# A helical minibinder against a Blautia sigma-70 region 2 protein

The site considered here mixes aromatic and aliphatic side chains with charged and amide groups, spread over several helices. A binder must cover the nonpolar surface without stranding polar groups away from water or a bonding partner. The target is an RNA polymerase sigma-70 region 2 domain-containing protein from Blautia, and the starting design is a 70-residue minibinder that meets it with two helices.

Target sequence: MTEEKFREIFHQYYRLVMKAAYCVLYDADLSQDICQETFLTFLEKVDTVDTTRFAEWFAVCSRRKAIDYCKKAYQVHEVVTADRAEKEDTDKMTQKKDSGGKSTGYYNDDMAQMMVHKEFTGKILNSLKTKNIDWYEIVMRTYVMGENDEEIARALGITIGNVRTKRHRMMEWLKQRYQSEYDSL

Starting binder sequence: SPILKELDDQINDNIDKIAKIMFELWKDKDKLSDKEKKEKRQLVSEYLEIIIILNSMKFEAHVKVLPNGQ

Here is the predicted structure of the unmutated complex.
Amino acid sequence: MTEEKFREIFHQYYRLVMKAAYCVLYDADLSQDICQETFLTFLEKVDTVDTTRFAEWFAVCSRRKAIDYCKKAYQVHEVVTADRAEKEDTDKMTQKKDSGGKSTGYYNDDMAQMMVHKEFTGKILNSLKTKNIDWYEIVMRTYVMGENDEEIARALGITIGNVRTKRHRMMEWLKQRYQSEYDSL
Amino acid sequence: SPILKELDDQINDNIDKIAKIMFELWKDKDKLSDKEKKEKRQLVSEYLEIIIILNSMKFEAHVKVLPNGQ
């Protein structure tokens, strides 16, 4: 296995891996974690993977890891649910910042630009999730998971025409809300 | 579209960085400290977030190109 070959495999399959995890977890951040674990497991087992069946291997591996996560989370949730019932409104954790301060050692211009893009798009995705969950789902399924309109319609329980209308309305809302920030980026 | 090409180029750049780091995590497993492994996994997570975001922005860029001039 070469780095160039692995890059091609990652490019070809990362959306499938994200989709397989998301269908279990319904959580993009968790699915991203499963995606990283799936590709690291692939490298560890690369000599045993059938090269004619990569798509199946990636989908199965990702789904299994996502299910295993749910089993562990259910065990923890069962204990926490007894406590959590009275804390639902205040489920805000004070985040503990690492004492590393600013990461200046290996920080470069590419990382600085990525942080700016990450912040802006994170704001957009959060706004979609708050404004209209179907809009958020359409973005994630289209661009992260590579689903077509028929697959999205089935997943959301709506018509293909409704998917297209919702996407159009979402785009108009985003333009109105974020036009100046788009122009500056 | 110049904007869509730029987004694709950035996606590919981030994929290259992820692939290099994951390949190092696998190939240099015995040479890397636990701290170094954790830092590299965190970088992979950050680059994956960026790829997700850039893919989401391709939709917005596509509409920005189409307002009247289709």

All structures and changes in binding described here are computational predictions, not measurements. Each variant is built on the current lead, initially the starting design, and is compared with it.

## Helix 2 contacts and outlying positions on helix 1

With N14Y, I51L and N55M together, predicted binding stays put. Binder Leu51 rests against target Tyr14, as isoleucine does. Binder Met55 trades the asparagine's hydrogen bond to that tyrosine for nonpolar contact with it and with target Val144, while the binder's new Tyr14 only grazes target Met111. The lost bond and the added packing may offset each other, and the starting design remains the current lead.

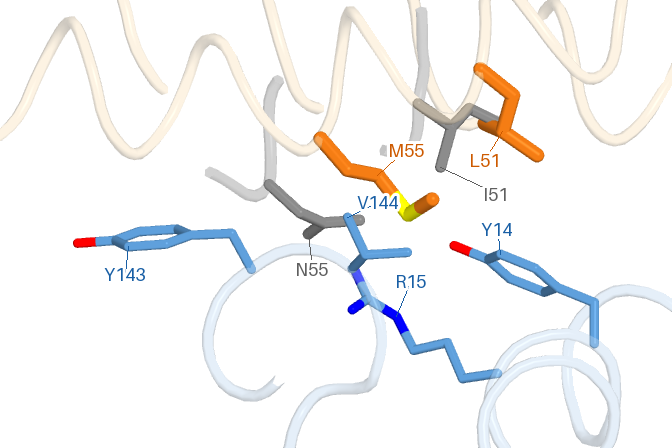
N55M and I51L are shown near target Tyr14, Arg15, Tyr143 and Val144, with old side chains in gray, new ones in orange and target residues in blue. The close-ups each come from a single predicted structure, whose polar contacts are dashed; the description keeps to bonds found in a majority of the models.

Relative to the current lead, the E60L variant does essentially nothing to modelled binding. Binder Glu60 lies against target Tyr182, whereas leucine meets target Phe120, Thr121 and Ile124. Leucine suits this largely nonpolar patch, but it seems merely to exchange one contact surface for another and is not retained.

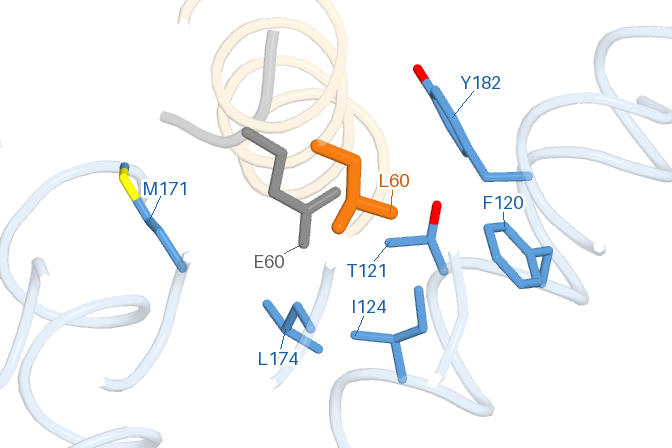
E60L is shown with target Phe120, Thr121, Ile124 and Tyr182.

It seems from the prediction that the variant carrying P2K, I52G and E60V binds about as strongly as the current lead. Binder Val60 keeps the contact with target Tyr182 and adds target Phe120 and Ile124. Binder Gly52 gives up the isoleucine's packing against target Met18 and Val144 and only brushes target Gln32, while binder position 2 has no stable partner before or after. A gain and a loss could be cancelling, although E60L suggests that nonpolar character at position 60 offers little. The current lead stands.

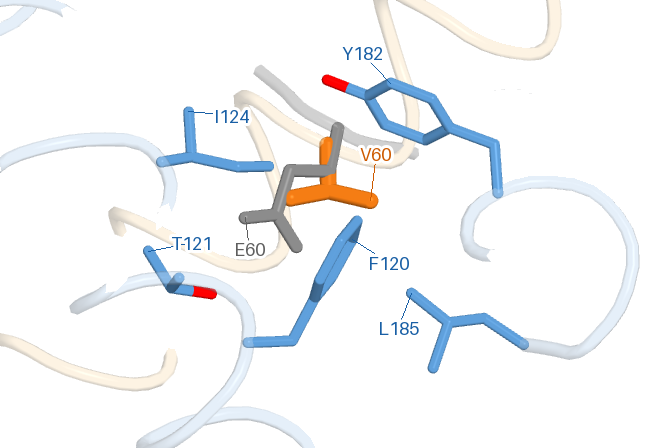
E60V is shown near target Phe120, Ile124 and Tyr182, with the old binder superimposed on the new pose.

The combination of I11L, S45R and E60D registers as possibly neutral for predicted affinity. Binder Arg45 forms a salt bridge with target Asp33, replacing the hydrogen bonds from Ser45 to target Gln32 and Gln36. Binder Asp60 stays against target Tyr182 and gains a hydrogen bond to it, and binder position 11 loses a marginal contact with target Tyr14. The polar interactions appear to be rearranged without net benefit, and none of the substitutions is kept.

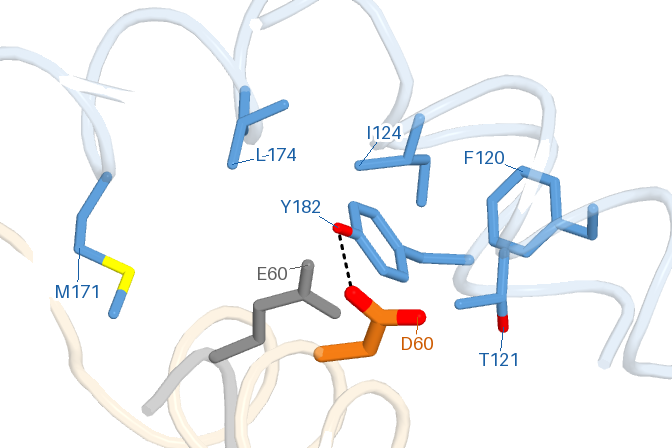
E60D is shown among target Phe120, Thr121, Ile124 and Tyr182.

The N14V substitution seems to do nothing for computed binding. Neither asparagine nor valine at this helix 1 position holds a persistent contact with the target, which plausibly explains the indifference. The binder keeps Asn14.

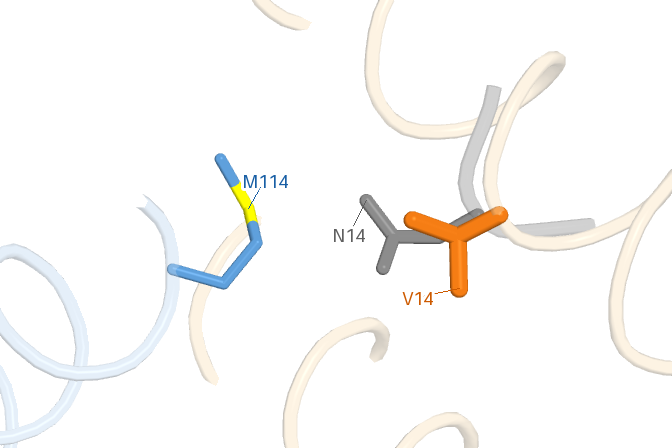
N14V is shown with target Met114.

## The surfaces around target Tyr14, Met114 and Thr121

With I15K, E49W and I50V together, predicted binding goes up. Binder Lys15 lies against target Phe10, His11 and Tyr14 just as isoleucine does, presumably through the hydrocarbon part of its side chain. Binder Glu49 only skims target Gln32 and Lys118, whereas Trp49 packs against that lysine. At binder position 50, the contact moves from target Met114 to Met111.

Laying an indole ring along a lysine chain is a reasonable source of the gain. However, hydrogen bonds also shift elsewhere, with binder Asp16 replacing Asn12 as the partner of target His11, and no substitution is tested alone. All three pass into the new current lead.

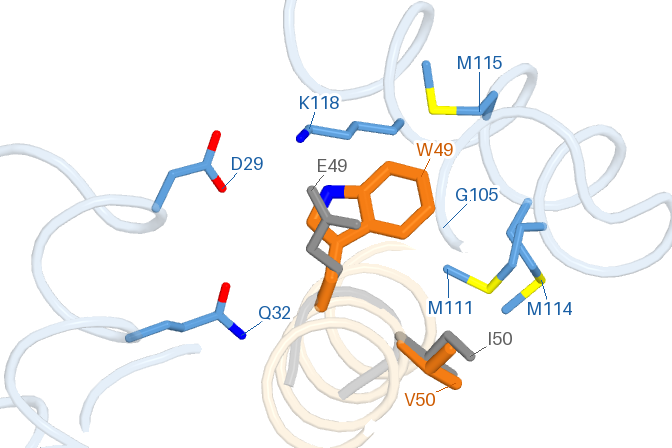
E49W and I50V are shown near target Gln32, Met111, Met114 and Lys118, with the old binder superimposed on the new pose.

What the variant with V50I, S56L and Q70L does to modelled binding is improve it over the current lead. Binder Ser56 contacts target Thr121, and Leu56 extends that contact to target Leu125 and Val144. The restored binder Ile50 touches target Met114 as well as Met111, while the binder's terminal position 70 has no lasting contact in either form. Fuller packing of nonpolar surface by Leu56, Ile50 or both is the likely explanation. This variant becomes the current lead.

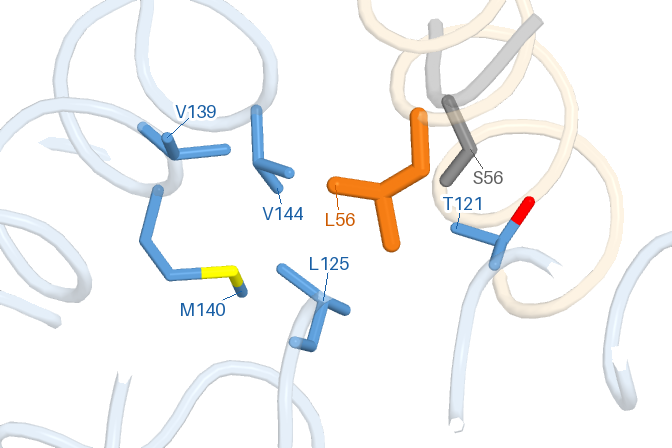
S56L is shown with target Thr121, Leu125, Val139, Met140 and Val144.

## The far end of helix 2 and target Tyr182

The K64F variant appears, by computation, to bind the target more strongly than the current lead. Binder Lys64 packs only against target Tyr182. Phenylalanine keeps that contact, adds target Phe120, Leu174, Lys175, Tyr178 and Gln179, and forms a backbone hydrogen bond to the glutamine. A flat, uncharged ring probably suits this aromatic and aliphatic pocket better than a flexible chain whose charge is costly to bury. Because the substitution is made alone, the gain can be assigned to it, and Phe64 joins the current lead.

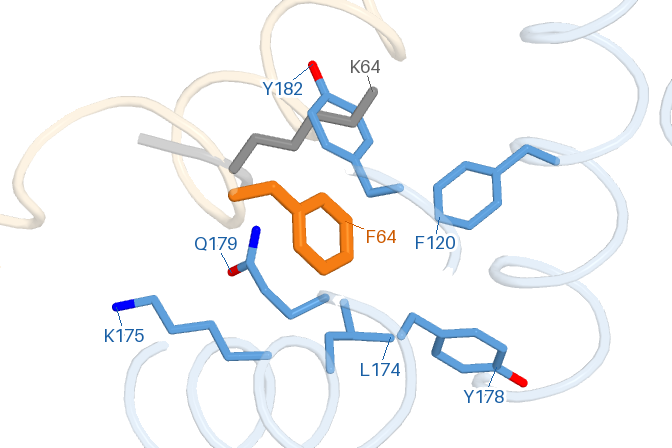
K64F is shown among target Phe120, Leu174, Lys175, Tyr178, Gln179 and Tyr182.

For I18W, I52H and F64E together, the prediction signals a large loss of affinity. Binder Glu64 holds none of the phenylalanine's contacts. Binder His52 makes only glancing contact where isoleucine packs against target Gln32 and Val144. On helix 1, binder Trp18 reaches beyond target Phe10 to Phe6, Gln36 and Phe39, but binder Met22 loses target Phe10 and Phe39, which suggests crowding. Vacating the pocket at position 64 probably contributes, given the K64F result, although the three effects cannot be separated. The current lead is unchanged.

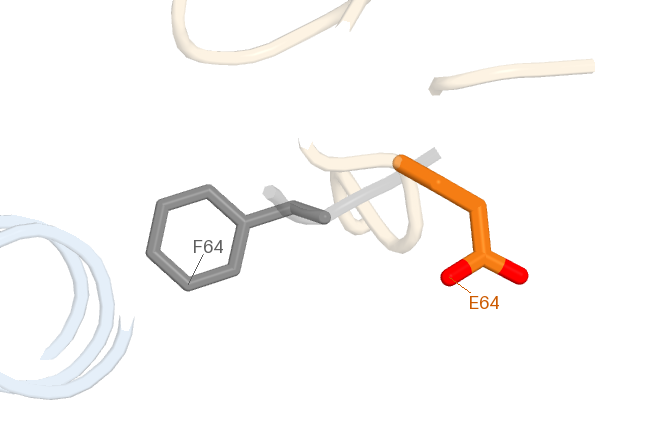
F64E is shown with the old binder superimposed on the new pose and no target residue near enough to draw.

## Contacts along both binder helices

The set of I18V, N55Q and L70Y seems to make no difference to predicted binding. Binder Val18 preserves the isoleucine's contact with target Phe10. In the current lead, binder Asn55 hydrogen-bonds to target Arg15 and lies against target Tyr143, whereas glutamine touches both only lightly, so these interactions may contribute little. Binder position 70 still has no steady partner. The set is not carried forward.

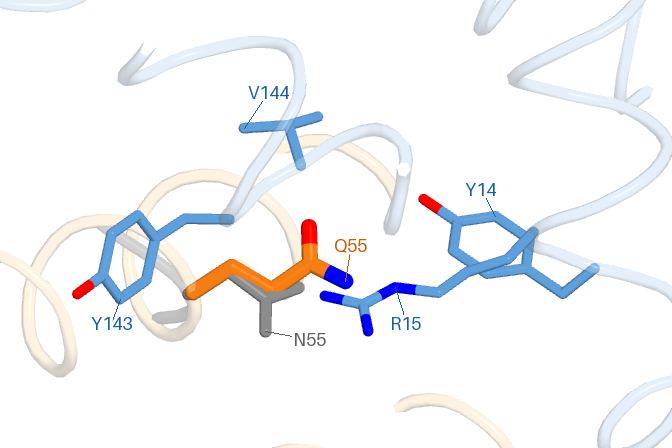
N55Q is shown with target Tyr14, Arg15, Tyr143 and Val144.

When N12D, W26Y and I52G are combined, computed binding holds level. Binder Asp12 stays against target His11. Binder Tyr26 keeps target Leu43 and picks up Val46, but lacks the tryptophan's contact with target Met1 and its hydrogen bond to the Leu43 backbone. Binder Gly52 again sheds packing, here against target Gln32 and Val144. Its presence in a second neutral variant suggests that the Ile52 side chain is not essential. The current lead is retained.

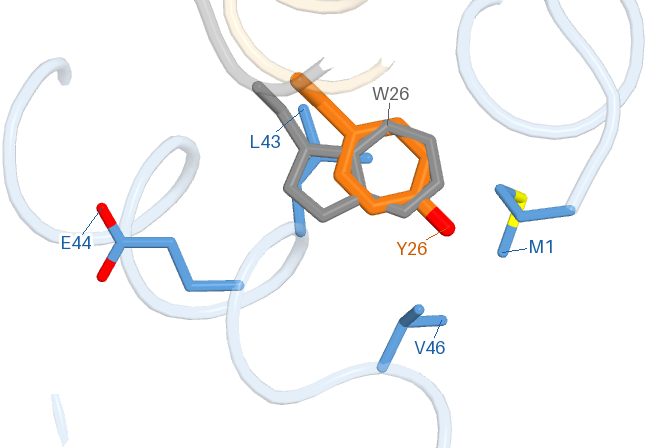
W26Y is shown beside target Met1, Leu43, Glu44 and Val46.

The L48Q variant has essentially no effect on predicted binding relative to the current lead. Like leucine, binder Gln48 lies against target Tyr14 and Gln32, and it adds hydrogen bonds to target Tyr14 and Gln36. An amide must give up water to form such bonds, which may cancel their value, and binder Ile51 also loses its contact with target Tyr14. The binder keeps Leu48.

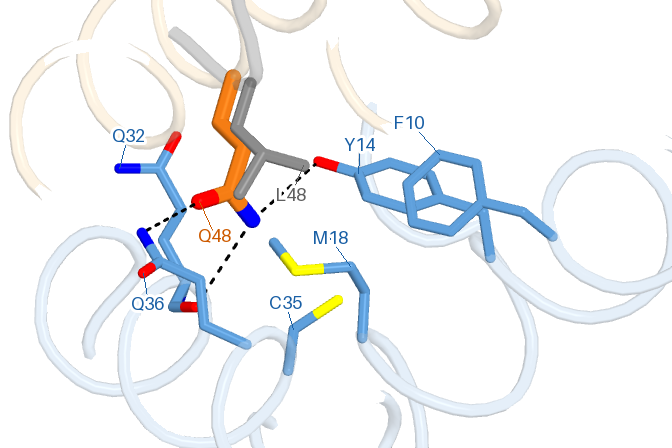
L48Q is shown among target Tyr14, Met18, Gln32 and Gln36.

In the model, the W26L variant seems to bind about as strongly as the current lead. Binder Leu26 contacts target Leu43 and Glu44, giving up target Met1 and the hydrogen bond to the Leu43 backbone. Together with the variant containing W26Y, this suggests that a sizeable nonpolar group against target Leu43 is sufficient. Trp26 stays in the binder.

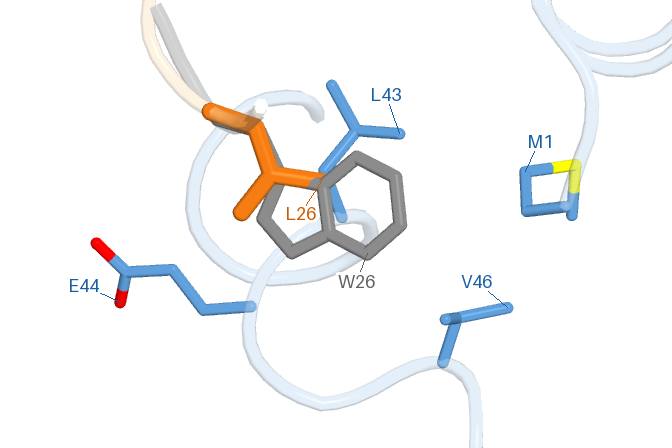
W26L is shown beside target Met1, Leu43, Glu44 and Val46.

## Helix 2 against the target's central and C-terminal helices

W49Y, E60I and L70A together register as a possible null for computed affinity. In the current lead, binder Trp49 now sits against target Lys92 and Met93, and tyrosine does the same. Binder Ile60 loses the glutamate's hydrogen bonds to target His117 and Thr121 while packing against target Phe120, Thr121, Ile124 and Tyr182, apparently an even trade. Binder Ala70, like leucine, finds no regular partner. None of these is adopted.

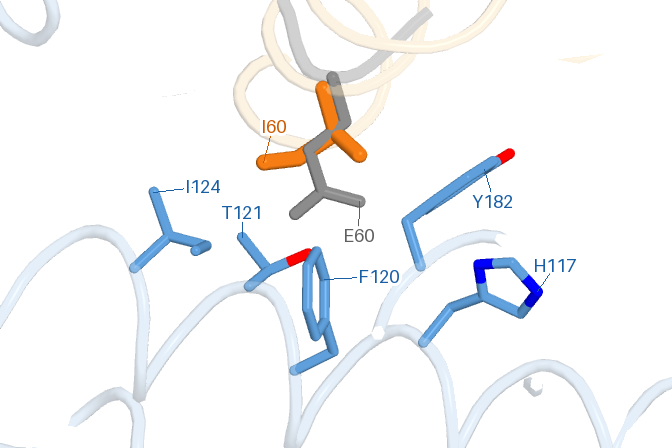
E60I is shown with target His117, Phe120, Thr121, Ile124 and Tyr182.

The combination of W49Q, F59W and V63M seems neither to help nor to hurt predicted binding. Binder Trp59 keeps target Val139, Tyr143 and Leu174, loses Met170, and gains Ile124, Leu125 and Leu128. Binder Gln49 gives up target Lys92 and Met93, and binder Met63 retains target Met171 and Leu174 but not Lys175. The larger ring may compensate for these losses, or each change may matter little. The current lead stays in place.

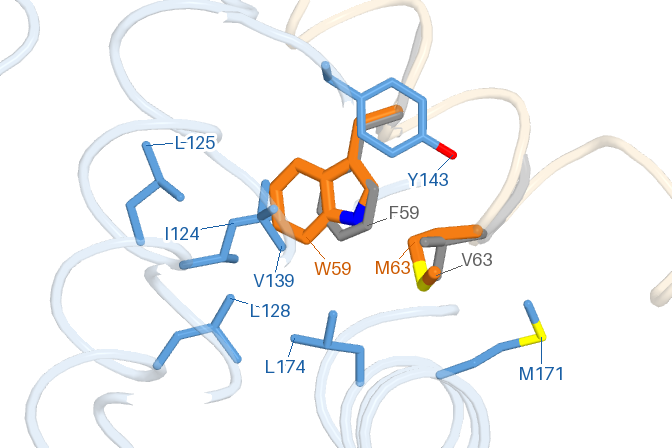
F59W and V63M are shown among target Ile124, Leu125, Leu128, Tyr143, Met171 and Leu174.

With I50W, modelled binding stays where it is. Binder Trp50 extends the isoleucine's contact with target Met114 to Met115 and Lys118, but binder Ile53 and Leu54 both lose their hold on that same Met114. The ring seems to take over surface that its neighbours already cover, and it is not kept.

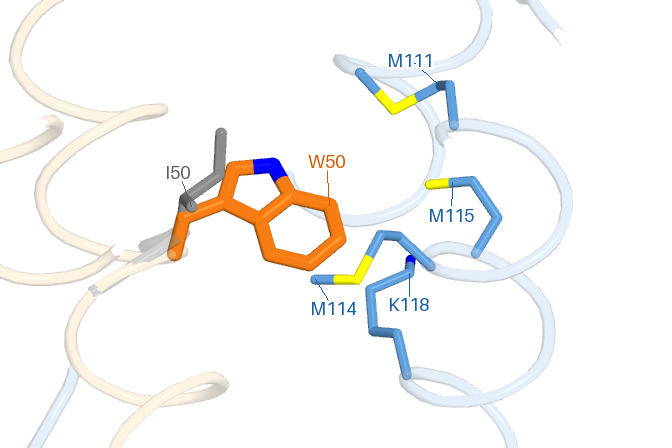
I50W is shown with target Met111, Met114, Met115 and Lys118.

## The interface as a whole

The best design of the series is the lead established by the K64F variant, and its predicted binding is far better than that of the starting design. It differs from the start by I15K, E49W, S56L, K64F and Q70L.

Final binder sequence: SPILKELDDQINDNKDKIAKIMFELWKDKDKLSDKEKKEKRQLVSEYLWIIIILNLMKFEAHVFVLPNGL

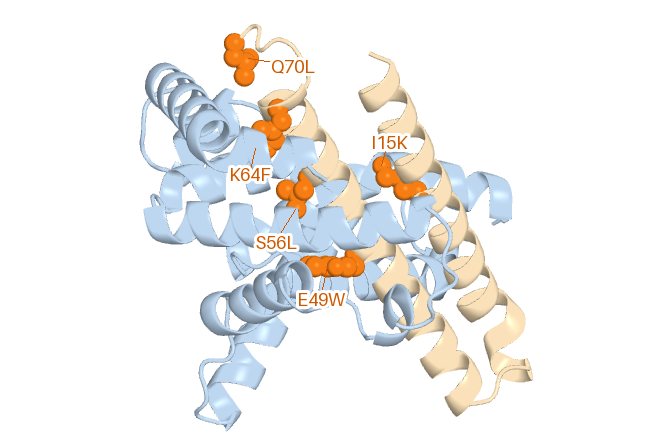
The whole final complex is shown with the target in pale blue, the binder in pale orange and the side chains that differ from the start as orange spheres.

The predictions favor a binder whose second helix fills the target's nonpolar recesses. The clearest preference is for phenylalanine at binder position 64, among target Phe120, Leu174, Tyr178 and Tyr182. Leucine at binder position 56, facing target Leu125 and Val144, is supported only as part of a group, as are binder Lys15 and Trp49. An aromatic residue at binder position 59 and a nonpolar one at 63 continue this face. On helix 1, binder Ala19, Met22 and Phe23 cover the surface around target Phe6 and Phe10, although no variant tests them.

Binder positions 26, 48, 50 and 60 accept alternatives, and extra bulk or hydrogen bonds there bring no predicted gain by themselves. What the predictions disfavor is glutamate at binder position 64 combined with tryptophan at 18 and histidine at 52. More generally, they appear to favor side chains that reach uncovered nonpolar surface without displacing their neighbours.